Q: What is the target, and how does the starting design sit on it?

A: The target is a protein-ADP-ribose hydrolase from Lactobacillales, possibly just one domain of it.

Target sequence: MNKDTQVNRLQQMIAFLMEEKGEVVPDFSRKSEKDLEEIWRGLVNIRPASPADIRYLELEEAYLKQYHTGAIVGLESCQDTNEERVKLYHGDLCHLEVDAIVNAANSDLLGCFIPNHRCIDNAIHTFAGVKLRECCHQIQLGQGKKEPVGSVKVTPSFHLPCEYVFHTVGPFIPSGKPVTPIRKQLLEKCYMSCLKQAEEMKLESIAFCGISTGQFGFPVEDAAQIAVSVVKDWVKQHVFPETVILSTYINEEQMAYRKLLQLS

Starting minibinder, 79 residues: MTYEELSPEEKLKLAKEDFKDYSDYLDELYKEYQAAMKAGDIEGAAAVLAKMNITRDFMEQEMKDFKEEQKEEEKKAQQ

Here is the predicted structure of the unmutated complex.
Amino acid sequence: MNKDTQVNRLQQMIAFLMEEKGEVVPDFSRKSEKDLEEIWRGLVNIRPASPADIRYLELEEAYLKQYHTGAIVGLESCQDTNEERVKLYHGDLCHLEVDAIVNAANSDLLGCFIPNHRCIDNAIHTFAGVKLRECCHQIQLGQGKKEPVGSVKVTPSFHLPCEYVFHTVGPFIPSGKPVTPIRKQLLEKCYMSCLKQAEEMKLESIAFCGISTGQFGFPVEDAAQIAVSVVKDWVKQHVFPETVILSTYINEEQMAYRKLLQLS
Amino acid sequence: MTYEELSPEEKLKLAKEDFKDYSDYLDELYKEYQAAMKAGDIEGAAAVLAKMNITRDFMEQEMKDFKEEQKEEEKKAQQ
Repeated sequence: MNKDTQVNRLQQMIAFLMEEKGEVVPDFSRKSEKDLEEIWRGLVNIRPASPADIRYLELEEAYLKQYHTGAIVGLESCQDTNEERVKLYHGDLCHLEVDAIVNAANSDLLGCFIPNHRCIDNAIHTFAGVKLRECCHQIQLGQGKKEPVGSVKVTPSFHLPCEYVFHTVGPFIPSGKPVTPIRKQLLEKCYMSCLKQAEEMKLESIAFCGISTGQFGFPVEDAAQIAVSVVKDWVKQHVFPETVILSTYINEEQMAYRKLLQLS
Repeated sequence: MTYEELSPEEKLKLAKEDFKDYSDYLDELYKEYQAAMKAGDIEGAAAVLAKMNITRDFMEQEMKDFKEEQKEEEKKAQQ
């Protein structure tokens, strides 16, 4: 694919987003594709959940389709474990071509609104495209309340290579506070809700990020033990989803799962 | 024991404790944010801001839950 085409798309998208805000469009001379991507990401991260101009949406679709085509990862690239139906994936969850990926959402479902903040929720919204936030906003309006901890909502994936995004809100543990039995039960409920939803939809595959382990403060080893316990019990008793992927981005998470799943 | 098995008084006590924990943590995070900004640590300040937003969201939810439990207690007292 032509890299100049992606640069042109980024420049035009940035121009639309800046004009939408009533701001001066910057001079793009001497901006690399990477520089432009960071500018674009920051702008979409803070963008409100409002409808976007159709011309922007067409540019975004073309840009993201090409972006994802070069990065797609299938189940065959996921690591097998001692559990036949459980796989590990260390990398960017947004690259997985699976039936569903799980987003560690906040109670508003709208993403974090912090420009270029490195979290899975921001990444999912960024690489799905701006319609995801609008879709989540409509769900929020329809239910008339914030998303309860332990529940799940399903959206389309928009431009991500998966089919669906499952949005769940995990328990939050302030620094220095304990993992109480209720907080453990809430994290278990997040996994159970997603697995039940995947079963109702008869999904072949689902990939979980680390729920509550980042900004939400759940200790990585405790969270991994809960995830593995729930998933192993589920696959012994249920046909769907056929494959569960435990996805990690940081080495600590990966090592915790490798230990619990006895990788050879 | 599940949350649903708790009495209204137990639920109210948990809401008060969680609210206090979140409120105290938000105060700590605000100090961390100020320190990061003073040091010019923009990435660190963004990470702290993300935690502040999460903490504030949960604190607000606990306040809403507290008010709902108070209303349920008042309804029982009128029966």

All structures here are predicted, and every outcome rests on a computed interface score that no experiment has confirmed.

Residues numbered above 100 belong to the target, and the rest to the binder. On the binder's first helix, L14 touches I182, D18 and D21 form salt bridges with R183 and K177 respectively, and Y22 and Y25 lie against a target loop bearing F172 and P174. On the second helix, I54, T55 and F58 gather around F172, while D57 and E60 pair with K146. Each round tests a swap against the incumbent, the best design so far.

Q: What does F58Y do in the first round?

A: It scores level with the starting design, which remains the incumbent. On the second helix, F58 touches V149, F172 and F216. Tyrosine keeps the aromatic neighbors but loses V149, and its hydroxyl finds no hydrogen bond on the target. The binder shifts, gaining contact around T180 to I182 while I54 leaves Q215 and F216, so gains and losses may cancel.

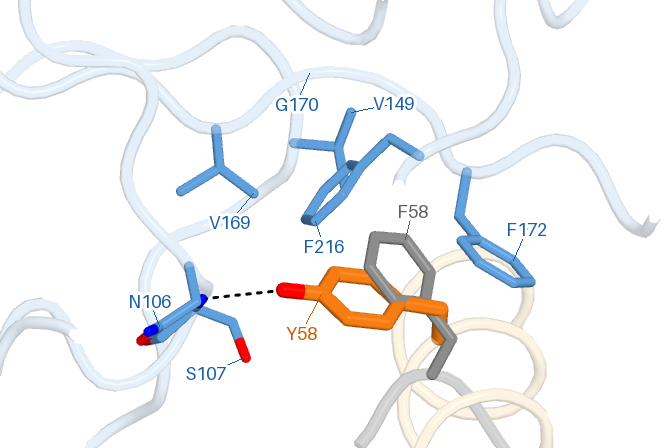
F58Y near target V149, F172 and F216, with the old side chain gray, the new one orange and target residues blue. Only one of the repeated predictions is pictured each time, with dashes for its possible hydrogen bonds; the description keeps to bonds found in a majority of the models.

Q: What about A15Y, on the first helix?

A: That is superior by the score and becomes the incumbent. Alanine has no steady target contact, whereas tyrosine reaches I182, a hydrophobic partner for its ring. L14 also gains P181 and D18 hydrogen bonds to T180, though I54 loses Q215 and F216. The benefit could come from the ring or from these wider adjustments.

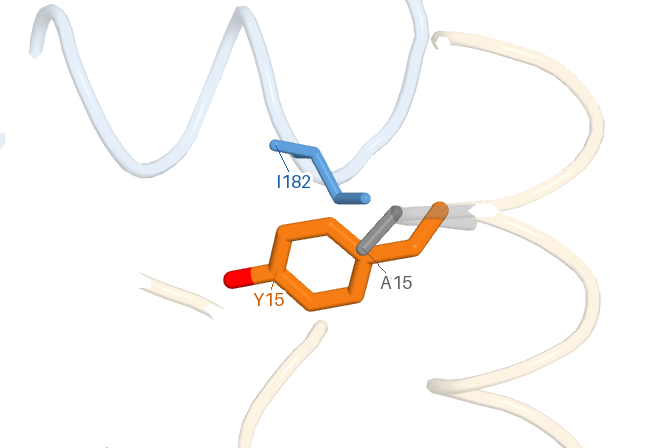
A15Y beside target I182, with the old binder overlaid on the new pose.

Q: And D18N, on the same helix?

A: The score hardly moves, so D18 stays. Asparagine gives up the salt bridge to R183, but keeps the hydrogen bond to T180 and adds packing against I182. A neutral polar group seems able to stand in for the acid.

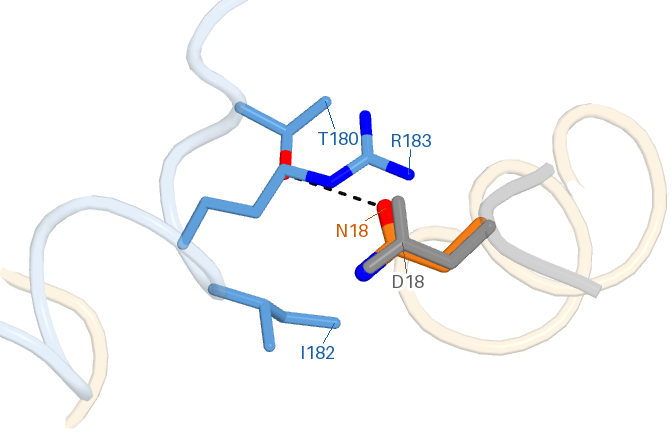
D18N with target T180, I182 and R183.

Q: How does I54F fare on the second helix?

A: By the score it is superior, and it joins Y15 in the incumbent. Isoleucine touches only F172, while phenylalanine reaches both F172 and F216. The larger, flat side chain probably fills the space beside these target rings more completely.

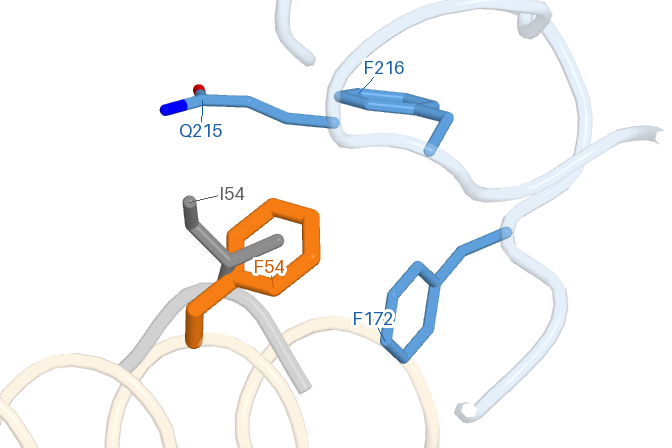
I54F with target F172, Q215 and F216.

Q: What does F58Y do on this incumbent?

A: It is far superior by the score and is carried forward. Both rings lie against V149, P171 and F172, but tyrosine adds a hydrogen bond to the backbone of F172. Further along, E62 gains L186 and D65 bonds to the backbone of V149, while D24 loses a salt bridge with K177.

The same swap made no difference in the first round. With Y15 and F54 present, the ring is presumably placed so that its hydroxyl can find a partner, though neither earlier swap can be singled out as the cause.

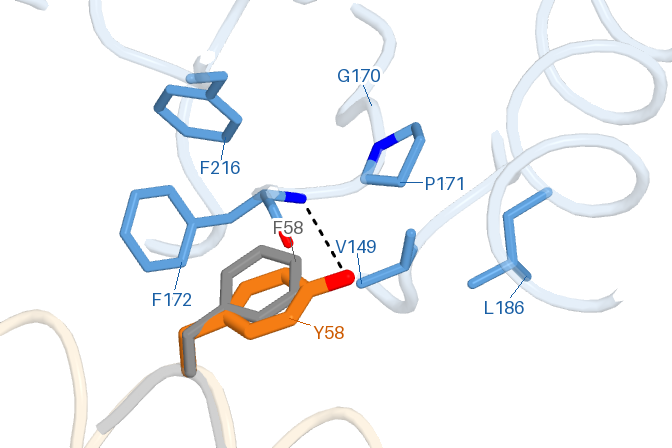
F58Y among target V149, P171, F172, L186 and F216.

Q: What happens with L14A?

A: It comes out about even, and the incumbent keeps L14. On the first helix, leucine touches P181 and I182, but alanine reaches only I182. The contacts of E62 and D65 also go, while the binder's M1 and Y3 gain others at Q185, L186 and K189, perhaps in compensation.

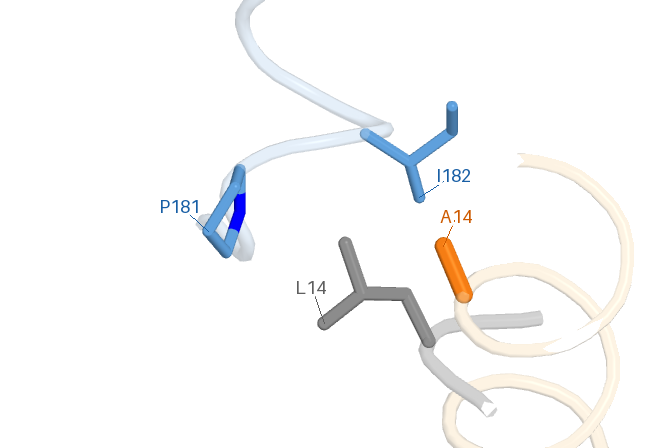
L14A beside target P181 and I182.

Q: And Y22K, further along that helix?

A: The score marks it inferior, so tyrosine stays. Lysine preserves the packing on F172 and P174 and even the hydrogen bond to the F172 backbone. However, it brings a positive charge close to R183, and Y15 loses I182 while D18 loses T180. Repulsion is a plausible cause, as is the loss of the broad ring.

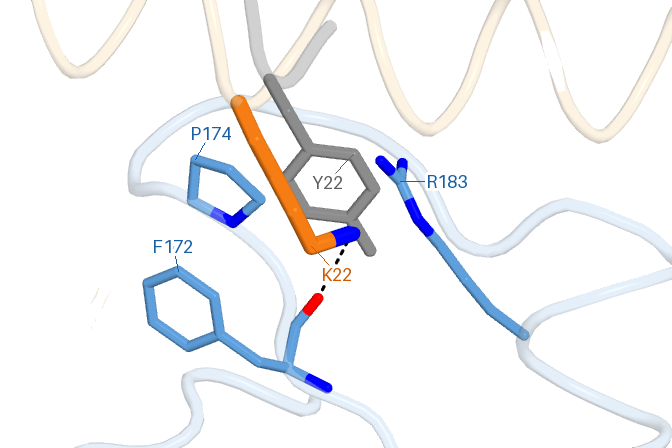
Y22K with target F172, P174 and R183.

Q: Where does T55E lead?

A: To a design far inferior by the score, which is dropped. Threonine on the second helix rests against F172. Glutamate touches P174 instead, the binder shifts, and D21 loses its packing against K177 and R183. A longer, charged side chain probably fits poorly on this nonpolar patch.

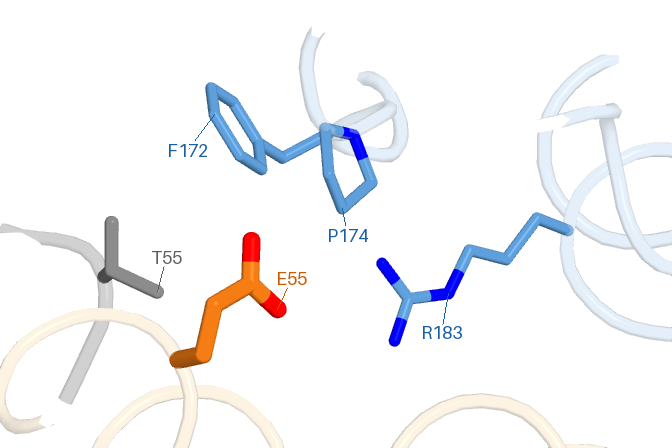
T55E with target F172, P174 and R183.

Q: What is the result of D18K?

A: It is far inferior by the score, and D18 remains. Aspartate bonds to T180, touches I182 and pairs with R183. With lysine the prediction settles on no reliable arrangement, so its contacts cannot be read. Since neutral asparagine was tolerated earlier, a positive charge facing R183 is a likelier problem than the missing salt bridge.

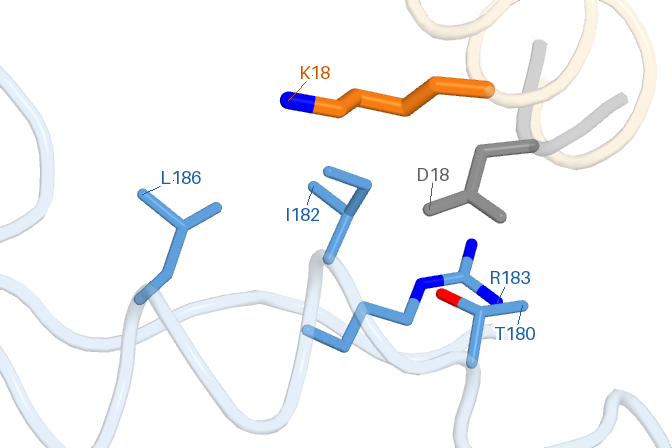
D18K with target T180, I182, R183 and L186.

Q: And D18Q?

A: The score is essentially unchanged, as is the incumbent. Glutamine keeps the T180 hydrogen bond and lies against T180, I182 and R183 without a salt bridge. Y22 meanwhile moves its hydrogen bond from the F172 backbone to R183. Position 18 appears to accept either an acid or an amide, with some latitude in length.

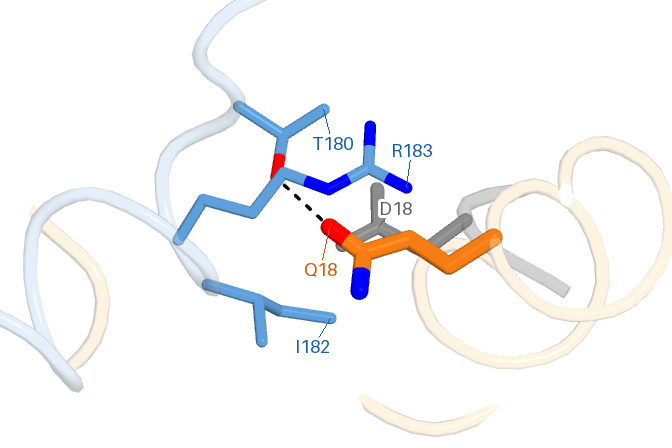
D18Q with target T180, I182 and R183.

Q: What does L14F give?

A: An inferior score, so leucine is retained. Phenylalanine touches the same P181 and I182, while E62 loses L186 and D65 loses its bond to V149. Those distant contacts also vanish with L14A at no clear cost, so they do not explain the result. The ring may simply be too bulky here.

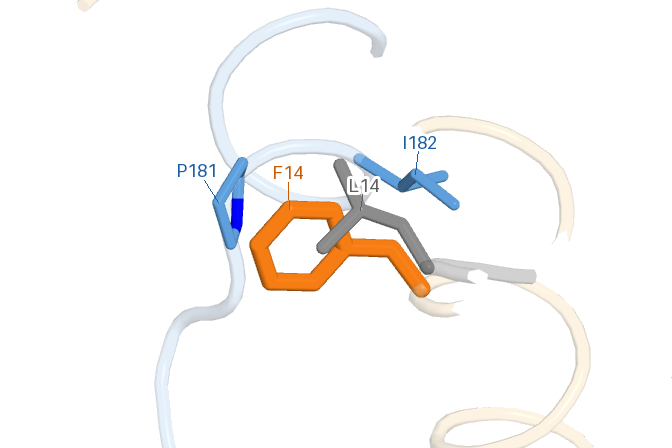
L14F beside target P181 and I182.

Q: How does F54L compare?

A: By the score it is far inferior, and F54 stays. Leucine keeps F172 but cannot reach F216. Y58 now touches F216, losing P171 and its hydrogen bond to the F172 backbone. This suggests that F54 both covers the target's aromatic pair and holds Y58 in place, which fits the lower score with isoleucine too.

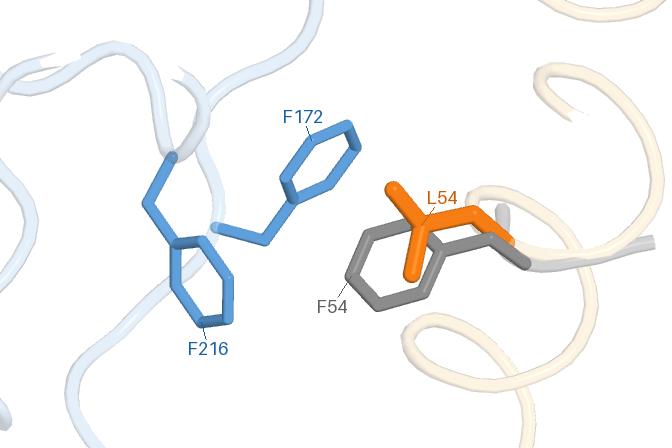
F54L with target F172 and F216.

Q: What about Y58H?

A: Histidine is far inferior by the score and is not kept. It touches F172 and F216, but loses tyrosine's contacts with V149 and P171 and the backbone hydrogen bond. Y25 also leaves F172. The smaller, more polar ring probably cannot span the same distance.

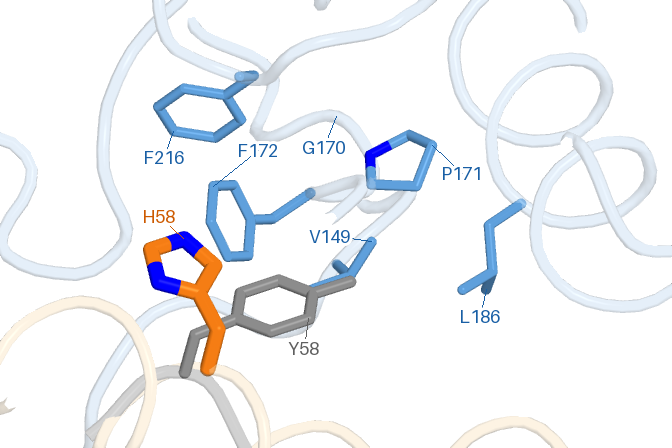
Y58H among target V149, P171, F172, L186 and F216.

Q: What if Y15A restores the original residue there?

A: The two designs score about alike, and Y15 remains in the incumbent. Alanine only grazes I182, where tyrosine rests against it. Although tyrosine helped when introduced, it seems to matter little once F54 and Y58 are present.

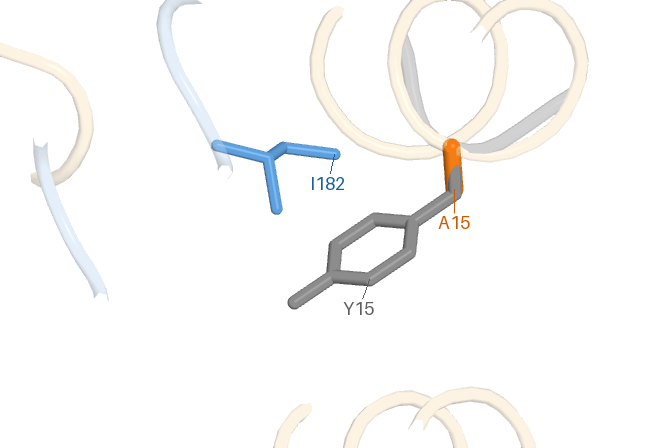
Y15A beside target I182.

Q: And Y58E?

A: That scores as far inferior, leaving tyrosine in place. Glutamate retains only F172, without the hydrogen bond. The loss spreads, as Y25 and T55 come off F172 and Y22 loses its bond to that residue's backbone. A flexible acid is probably a poor substitute for a ring in these largely nonpolar surroundings.

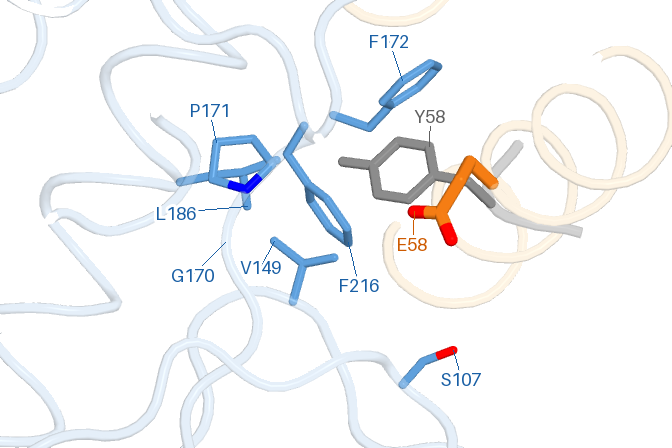
Y58E among target V149, P171, F172, L186 and F216.

Q: How does Y25M fare on the first helix?

A: It is inferior by the score, so Y25 stays. Methionine touches the same F172 and P174, but T55 loses F172 and E62 loses L186. The contacts give no firm explanation, though a flat ring may cover the proline and support its neighbors better than a flexible chain.

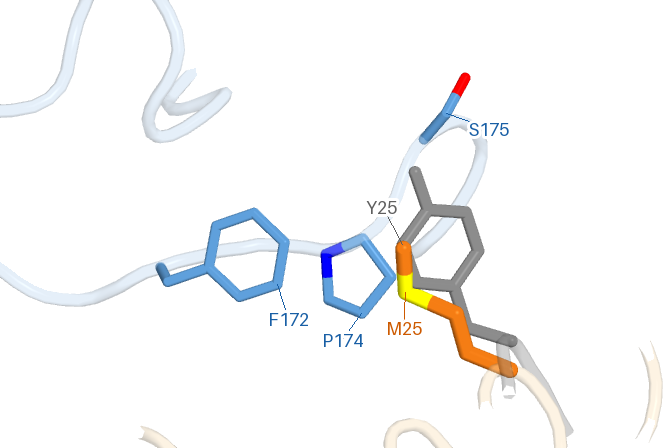
Y25M with target F172, P174 and S175.

Q: Which design is best overall?

A: The one carrying A15Y, I54F and F58Y. It is far superior to the start by the score, and its interface is predicted with confidence.

Final sequence: MTYEELSPEEKLKLYKEDFKDYSDYLDELYKEYQAAMKAGDIEGAAAVLAKMNFTRDYMEQEMKDFKEEQKEEEKKAQQ

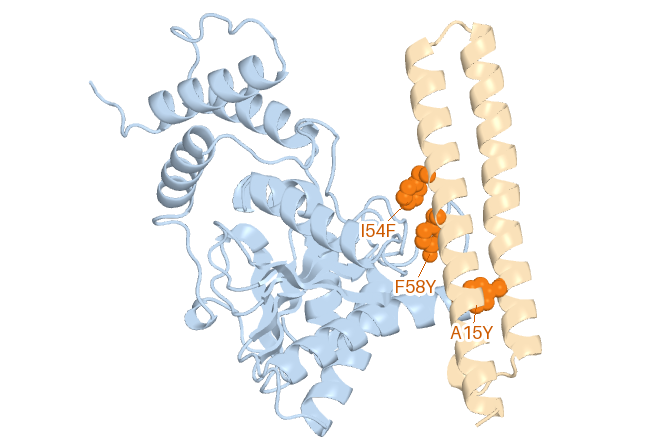
The final complex, with the target pale blue, the binder pale orange and side chains that differ from the start as orange spheres.

Q: What does this target want from a binder?

A: The predictions favor an aromatic cluster around the target's F172. That means phenylalanine at binder position 54 to reach F216, and tyrosine at 58 to cover V149 and P171 and bond to the F172 backbone. Tyrosines at 22 and 25 lie over F172 and P174, and a compact threonine at 55 completes the cluster.

Toward the target's helix, the predictions allow more freedom. Position 18 takes aspartate, asparagine or glutamine, each bonding to T180. Position 14 accepts leucine or alanine, and tyrosine at 15 appears optional once the cluster is in place.

The predictions argue against positive charge near R183 from positions 18 or 22, glutamate at 55 or 58, and a bulky ring at 14. They also disfavor replacing the rings at 25, 54 and 58 with smaller or more flexible side chains.